Antibody variants against a phage transcriptional repressor

The target is a phage transcriptional repressor: MALYSETEKTNIAENIKLTRLSSGETLEQFAKRFGVSKAVVCNWEHKRNAPKLPTMLKIADLAGVSVIDLLNKKIEV

The starting binder is an antibody Fv, its heavy (HC) and light (LC) chains each numbered sequentially: VH: EVQLVQSGAEVKKPGSSVKVSCKASGGTFRNYEVSWVRQAPGQGLEWMGAIIPVLDAINYAQKFQGRVTITADESTSTAYMELSSLRSEDTAVYYCARLGSLGTALDYWGQGTLVTVSS VL: NFMLTQPHSVSESPGKTVTISCTRSSGSIRGKYIQWYQQRPGSAPTTVIYEGNKRPSGVPDRFSGSIDSSSNSASLTISGLKTEDEADYYCQSSDTLKLITVFGGGTKLTVL

Predicted complex (target, then binder):
């Protein structure tokens, strides 16, 4: 988390939420994809922490974007 | 506007190593993927590997695994590619290239660095 | 991992239309972004199509791209060919999960 700027943290959190909502999934359903609790996904979406690189790659793949798009812009899902 | 400026041409002997630099200017560096792509004379483009500095995310093409090392220095906005155990078949122009605003396209290319490996 | 296969060369007369194919060896091309680059001798490549069918600013509208899921291929189409279009053309795609990038073998376009 110390690796990311405030802008990058905001982009990550918003893009994770966009990806989940575009799939029509609850926090619990989305969390299952990554083997984490719904509380962990909630923390991602509220900028309290960010996924590790392997999970970031899975989210990017699910959203159909590069992993750097999650950091740099609001994605289109 | 982003510009990528590479180090100058090199002549190397077989078995040695070469390290090519790629300095970025005119934009942020740490949060964009930088790829290294080479092109032997008369041949096509060959992706060697890439780095995303902020993530310390590095991957290499299988063909170069074990011989190539890609690094980045955020303080100087410079990426490096080092190729070891050089052979005559490694004679090529080596490009650095960076993603831009056009999706996953490599929009910014360095001018290329000719590396000649001769016995 | 996958490969992108292009014809080695194509040729056509000025004013005509040429299509260059790019076939993905494994995994569906559907929903994957395909880029096309033009490279003239002595120069770095430049993007002429991104995300399958989009043109960067400054690229003439006679350049177009498409995806054909049934043949698992992408195509670059250049209509109204000009002698200046004579160049090497490469397709490219990435696997975002594996952080790899793949180029096609390249196609030499000759404008006769």
């Amino acid at each position: 988390m110390a690796l990311y700027s405030e802008t990058e943290k905001t982009n990550i959190a918003e893009n994770i939420k966009l990806t989940r909502l575009s799939s029509g999934e609850t926090l619990e359903q989305f969390a299952k994809r990554f083997g984490v609790s719904k509380a962990v996904v909630c923390n991602w979406e509220h900028k309290r922490n960010a996924p590790k690189l392997p999970t970031m790659l899975k989210i990017a793949d699910l959203a159909g974007v590069s992993v750097i798009d999650l950091l740099n812009k609001k994605i289109e899902v | 506007e982003v510009q990528l400026v590479q180090s100058g041409a090199e002549v190397k002997k077989p078995g040695s190593s070469v390290k090519v630099s790629c300095k970025a200017s005119g934009g942020t560096f740490r949060n964009y993927e930088v790829s290294w792509v080479r092109q032997a004379p008369g041949q096509g483009l060959e992706w060697m590997g890439a780095i995303i500095p902020v993530l310390d995310a590095i991957n290499y093409a299988q063909k170069f695994q074990g011989r190539v090392t890609i690094t980045a220095d955020e303080s100087t906005s410079t990426a490096y590619m080092e190729l070891s155990s050089l052979r005559s078949e490694d004679t090529a122009v080596y490009y650095c290239a960076r993603l831009g605003s056009l999706g996953t396209a490599l929009d910014y290319w360095g001018q290329g660095t000719l590396v000649t490996v001769s016995s | 991992n996958f490969m992108l296969t292009q014809p080695h060369s194509v040729s056509e007369s000025p004013g005509k239309t040429v299509t260059i194919s790019c076939t993905r060896s494994s995994g569906s091309i559907r929903g994957k972004y395909i880029q096309w680059y033009q490279q003239r001798p002595g120069s770095a490549p430049t993007t002429v199509i991104y995300e399958g069918n989009k043109r960067p600013s400054g690229v003439p509208d006679r350049f177009s791209g498409s995806i054909d899921s049934s043949s698992n291929s992408a195509s670059l189409t250049i209509s109204g060919l000009k002698t200046e279009d004579e160049a090497d053309y490469y397709c490219q795609s990435s696997d975002t999960l594996k952080l790899i990038t793949v180029f096609g073998g390249g196609t030499k376009l000759t404008v006769l």

Every structure and binding outcome here comes from computation, not from experiment.

Problem 1. In CDR-H1, HC Asn31 hydrogen-bonds to target Asn72, and HC Tyr32 rests against that same residue. Do tryptophan in place of Asn31 and asparagine in place of Tyr32 make a better or a worse binder? Solution. A worse one, by prediction, so the starting design remains the template, the best so far. No reliable pose emerges. Lost contacts with Asn72 are a plausible cause, though neither edit is tested alone here.

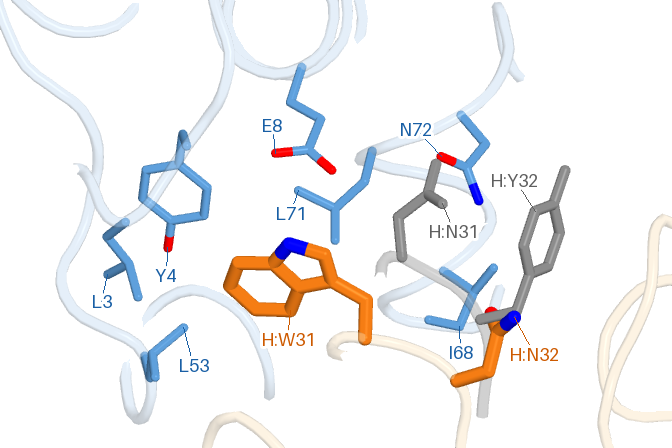
Tryptophan in place of HC Asn31 and asparagine in place of HC Tyr32 near target Ile68 and Asn72, with old side chains gray, new ones orange and target residues blue. Each close-up shows one of several predicted models, with close polar atoms joined by dashes; only those that persist from model to model count as bonds in the text.

Problem 2. HC Glu33 in CDR-H1 grazes target Ile68, while LC Leu97 in CDR-L3 lies against target Leu57, Lys58 and Asp61. Are phenylalanine in place of Glu33 and histidine in place of Leu97 worth it? Solution. Not for binding; no change is expected, and the template stays. Phenylalanine also only grazes Ile68, and histidine keeps just the Asp61 contact. The contacts do not explain why reduced packing is tolerated.

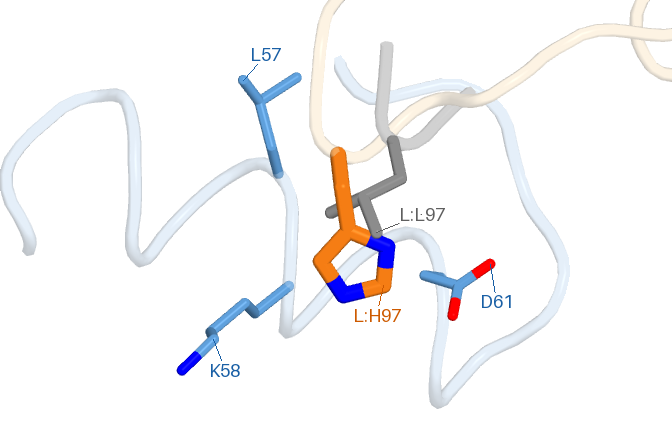
Histidine in place of LC Leu97, with target Leu57, Lys58 and Asp61.

Problem 3. HC Asn31 hydrogen-bonds to target Asn72 through both backbone and side chain. With lysine in place of Asn31, does the variant bind more tightly than the template? Solution. No, it is predicted to bind less tightly. Its pose is uncertain, but long, charged lysine probably cannot reproduce the short amide's hydrogen-bond geometry.

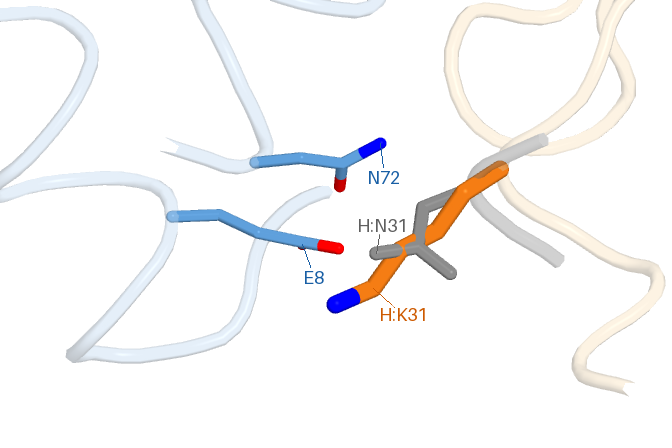
Lysine in place of HC Asn31, with target Glu8 and Asn72.

Problem 4. HC Ile52 in CDR-H2 packs against target Ile68, and HC Asn31 holds target Asn72. Would glycine in place of Asn31 and aspartate in place of Ile52 be expected to raise or lower binding? Solution. Lower it, most likely. The new contacts cannot be assigned with confidence. Glycine removes a hydrogen-bonding side chain and aspartate brings charge to a hydrophobic contact, so either could be responsible.

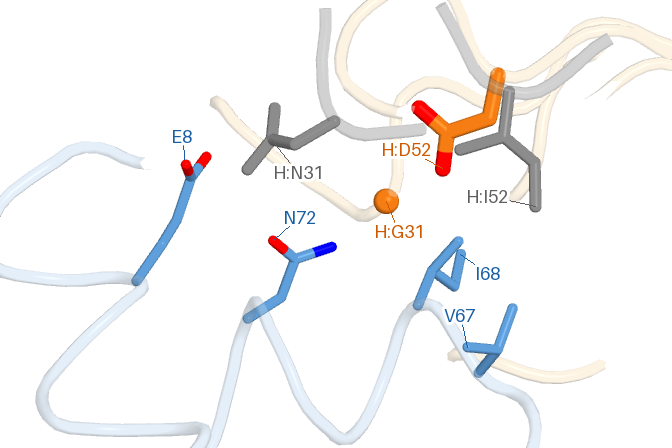
Glycine in place of HC Asn31 and aspartate in place of HC Ile52, laid onto the template's pose near target Ile68 and Asn72.

Problem 5. HC Leu55 in CDR-H2 nestles among target Tyr4, Leu53, Val67 and Leu71; LC Leu97 meets target Leu57, Lys58 and Asp61. Is binding worse or better with valine in place of Leu55 and lysine in place of Leu97? Solution. Worse, as computed, and without a dependable pose. Valine may be too short to fill the hydrophobic patch, and lysine may sit poorly beside Leu57 and Lys58.

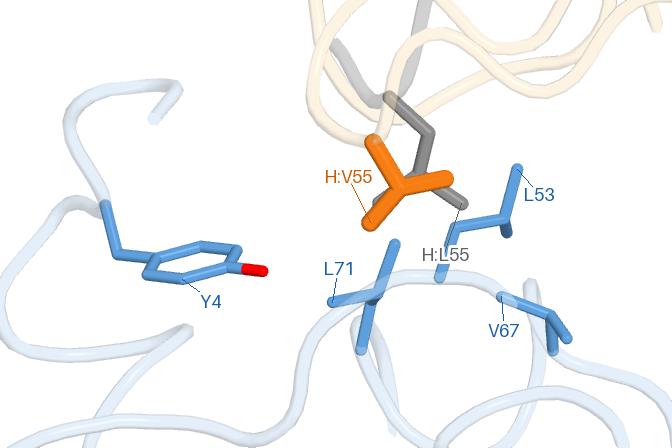
Valine in place of HC Leu55, with target Tyr4, Leu53, Val67 and Leu71.

Problem 6. HC Val54 in CDR-H2 contacts target Tyr4 and Leu71, and HC Glu33 brushes target Ile68. True or false: with arginine in place of Glu33 and leucine in place of Val54, the variant no longer binds as well as the template. Solution. True, it is predicted to bind less well. No trustworthy pose shows why, though the charge reversal or crowding by the larger leucine could contribute.

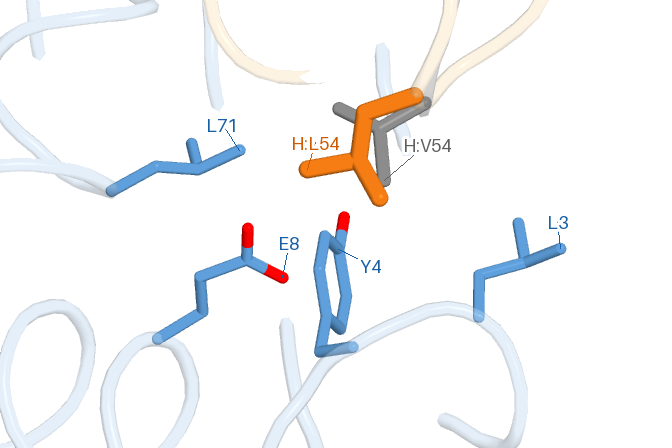
Leucine in place of HC Val54, laid onto the template's pose near target Tyr4 and Leu71.

Problem 7. LC Leu99 in CDR-L3 leans on target Leu57, while HC Leu55 contacts target Tyr4, Leu53, Val67 and Leu71. Do threonine in place of Leu55 and valine in place of LC Leu99 give a better or a worse binder? Solution. A worse binder is predicted, and its placement is unresolved. Both edits shorten a leucine, and threonine adds polarity, so poorer hydrophobic packing at either site is a reasonable inference.

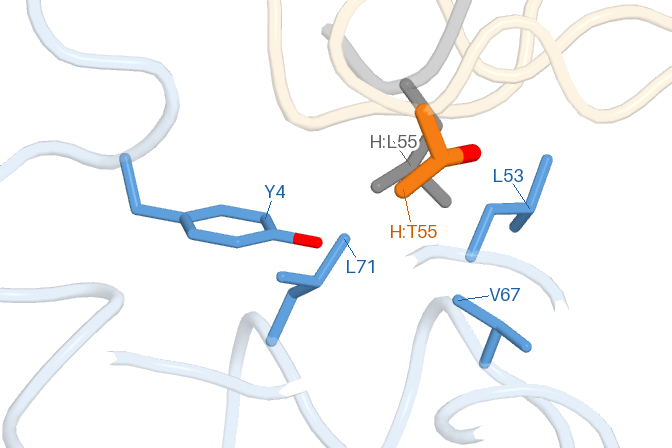
Threonine in place of HC Leu55, with target Tyr4, Leu53, Val67 and Leu71.

Problem 8. Consider tryptophan in place of HC Asn31, the hydrogen-bond partner of target Asn72, on its own. Is it worth making? Solution. Probably not; binding is predicted to fall, again with no reliable pose. This edit is therefore harmful even with HC Tyr32 intact. Together with the lysine result, it suggests that the site prefers a compact amide.

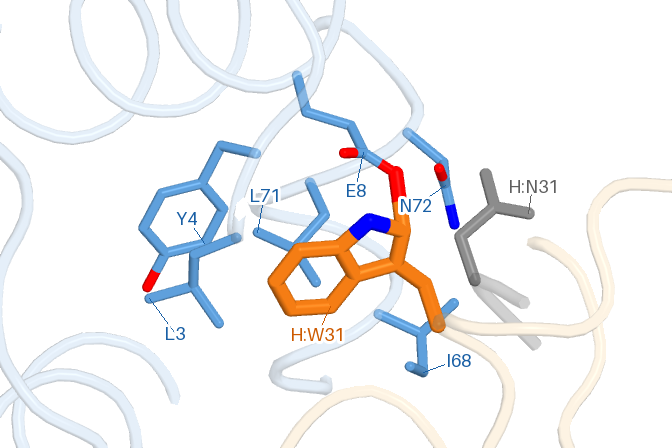
Tryptophan in place of HC Asn31, with target Tyr4, Glu8, Leu71 and Asn72.

Problem 9. LC Leu97 lies across target Leu57, Lys58 and Asp61. Does aspartate in place of Leu97 give tighter binding than the template has? Solution. No, the computed binding is weaker. The pose is uncertain, but aspartate offers little nonpolar surface and may repel Asp61, a penalty that the histidine of variant 2 would avoid.

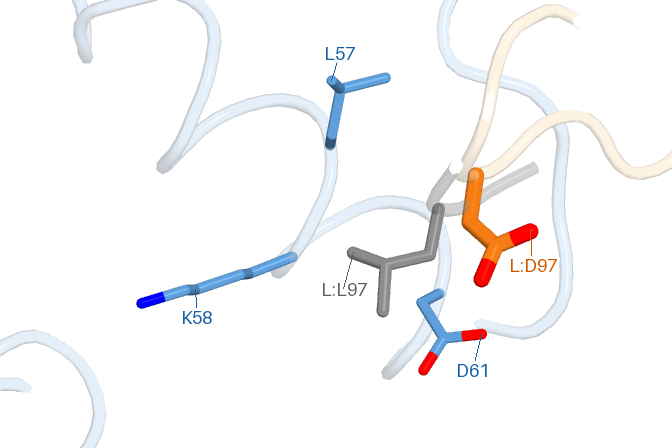
Aspartate in place of LC Leu97, with target Leu57, Lys58 and Asp61.

Problem 10. HC Leu99 in CDR-H3 rests on target Ile68, and LC Thr96 in CDR-L3 skims target Leu57, Asp61, Val65 and Ser66. Would asparagine in place of HC Leu99 and arginine in place of Thr96 raise or lower binding? Solution. Raise it, by a large predicted margin, and this variant becomes the template. Arginine forms a salt bridge with Asp61 and lies along target Gly64 and Val65, while asparagine only brushes Ile68. Arginine's reach and charge offer a likely explanation, but the gain belongs to the pair.

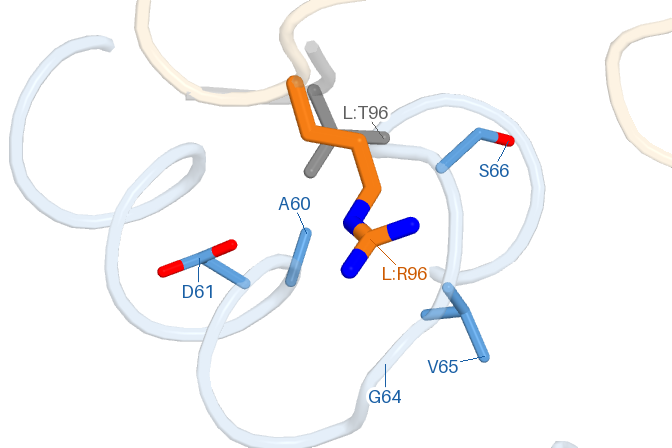
Arginine in place of LC Thr96, with target Asp61, Gly64 and Val65.

Problem 11. In this template, HC Tyr32 makes only glancing contact with target Ile68 and Asn72. Is binding worse or better with histidine in place of Tyr32? Solution. Better, by prediction, and the edit joins the template. Histidine touches the same two residues just as lightly, so the contacts do not account for the gain.

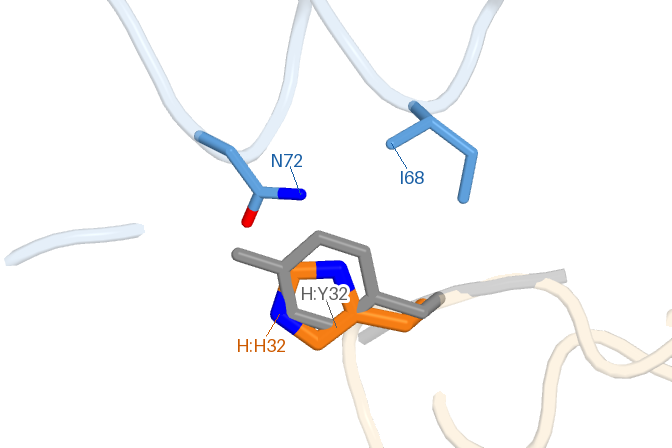
Histidine in place of HC Tyr32, with target Ile68 and Asn72.

Problem 12. HC Arg30 in CDR-H1 forms a salt bridge with target Glu8 and hydrogen-bonds to the backbone of target Leu3. LC Arg96 pairs with target Asp61 and covers Gly64 and Val65. True or false: with methionine in place of Arg30 and tyrosine in place of Arg96, binding falls below the template's. Solution. True, predicted binding is far weaker, and the template stays. Methionine makes no lasting contact, tyrosine rests on target Val65 and Ser66, and HC Asn31 gains a hydrogen bond to Glu8. Losing both salt bridges and the Leu3 bond probably outweighs these new contacts.

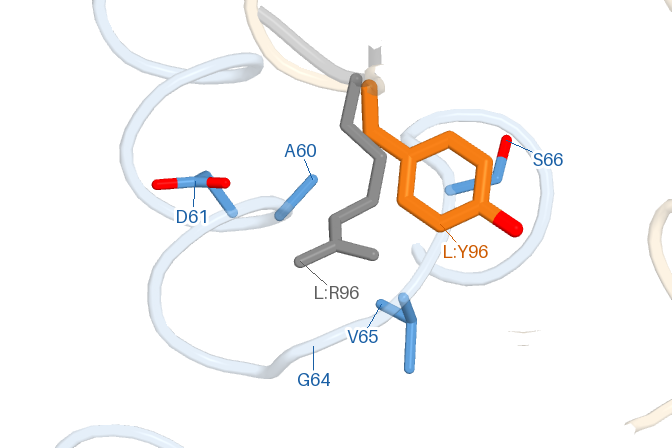
Tyrosine in place of LC Arg96, with target Asp61, Val65 and Ser66.

Problem 13. LC Leu97 and LC Leu99 both contact target Leu57, and Leu97 also reaches target Lys58 and Asp61. Does isoleucine in place of each make a better or a worse binder? Solution. A far worse one, as modelled, so both leucines stay. Ile97 retains only Asp61 and Ile99 has no stable contact, although LC Tyr33 now meets target Val65. Isoleucine matches leucine in size but branches nearer the backbone, which suggests that shape matters at one or both positions.

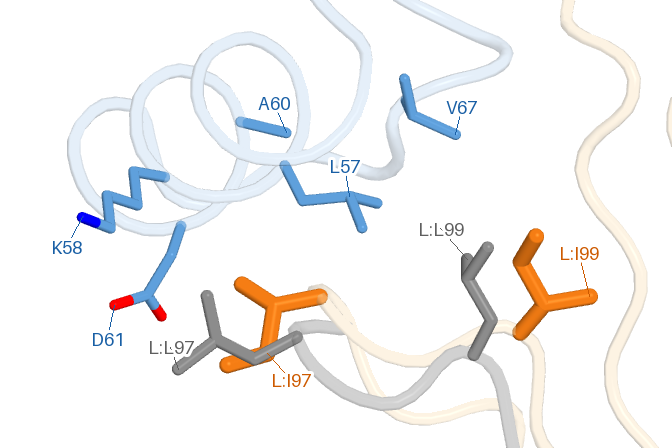
Isoleucine in place of LC Leu97 and LC Leu99, with target Leu57, Lys58 and Asp61.

Problem 14. In the present template, HC Glu33 packs against target Ile68, and LC Arg96 engages target Asp61, Gly64 and Val65. Are asparagine in place of Glu33 and tryptophan in place of Arg96 worthwhile? Solution. Not for binding, which is expected to stay about level, and neither edit is kept. Asparagine maintains the Ile68 contact, while tryptophan lies against target Ser66 and Ile68. The salt bridge thus appears replaceable, perhaps offset by the broad ring's packing or by the accompanying edit.

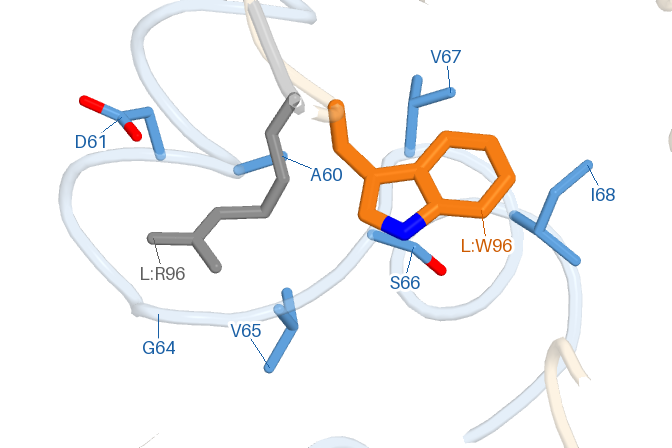
Tryptophan in place of LC Arg96, with target Asp61, Ser66 and Ile68.

Problem 15. HC Leu102 in CDR-H3 has no consistent target contact, and LC Tyr33 in CDR-L1 just reaches target Gly64. Do threonine in place of Leu102 and phenylalanine in place of Tyr33 tighten binding? Solution. Yes, tighter binding is predicted, and both edits enter the template. Threonine grazes target Asp69 and Lys73, and phenylalanine grazes target Gly64 and Val65. The backbone of HC Gly103 gains hydrogen bonds to target Ser66 and Asp69, though LC Glu51 now sits near the like-charged Asp69. The benefit may be indirect, arising from how CDR-H3 settles, and cannot be assigned to either edit alone.

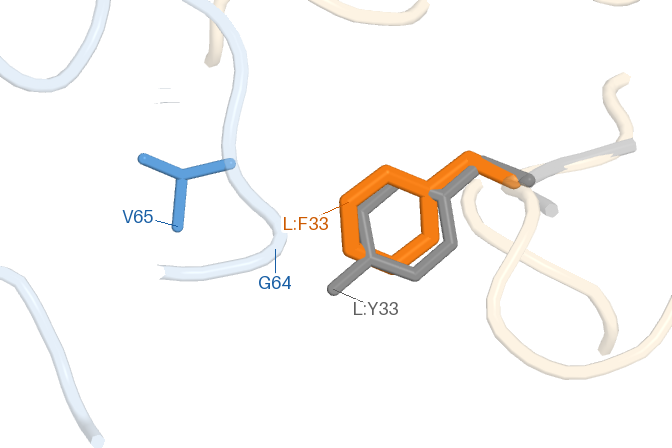
Phenylalanine in place of LC Tyr33, with target Gly64 and Val65.

The best design overall is variant 15, predicted to bind far better than the start. It carries HC His32, Asn99 and Thr102, together with LC Phe33 and Arg96.

Its sequence is: VH: EVQLVQSGAEVKKPGSSVKVSCKASGGTFRNHEVSWVRQAPGQGLEWMGAIIPVLDAINYAQKFQGRVTITADESTSTAYMELSSLRSEDTAVYYCARNGSTGTALDYWGQGTLVTVSS VL: NFMLTQPHSVSESPGKTVTISCTRSSGSIRGKFIQWYQQRPGSAPTTVIYEGNKRPSGVPDRFSGSIDSSSNSASLTISGLKTEDEADYYCQSSDRLKLITVFGGGTKLTVL

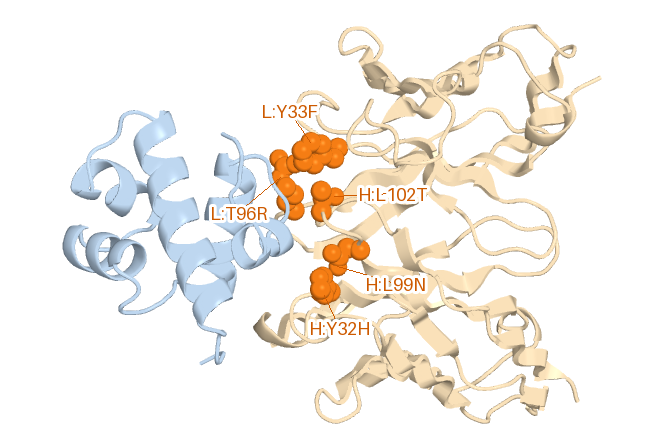
The whole final complex, with the target pale blue, the binder pale orange and side chains that differ from the start as orange spheres.

The predictions favor a binder that covers this target's hydrophobic surface with well-fitted aliphatic side chains. HC Leu55 sits among target Tyr4, Leu53, Val67 and Leu71, supported by HC Ile52 on target Ile68, HC Val54 on Tyr4 and HC Ala57 on Leu53. LC Leu97 and LC Leu99 cover target Leu57.

Around that core, they favor matched polar groups: an amide at HC 31 for target Asn72, arginine at HC 30 for target Glu8 and Leu3, and a CDR-H3 backbone within reach of target Ser66 and Asp69. LC 96 suits an arginine that reaches target Asp61, although tryptophan is comparable when paired with HC Asn33. Histidine is preferred to tyrosine at HC 32.

The predictions disfavor tryptophan or lysine at HC 31 and aspartate at LC 97. On the less direct evidence of paired edits, they also argue against shortening HC Leu55, putting charge at HC 52, enlarging HC Val54, removing both interface arginines together, or exchanging both CDR-L3 leucines for isoleucine.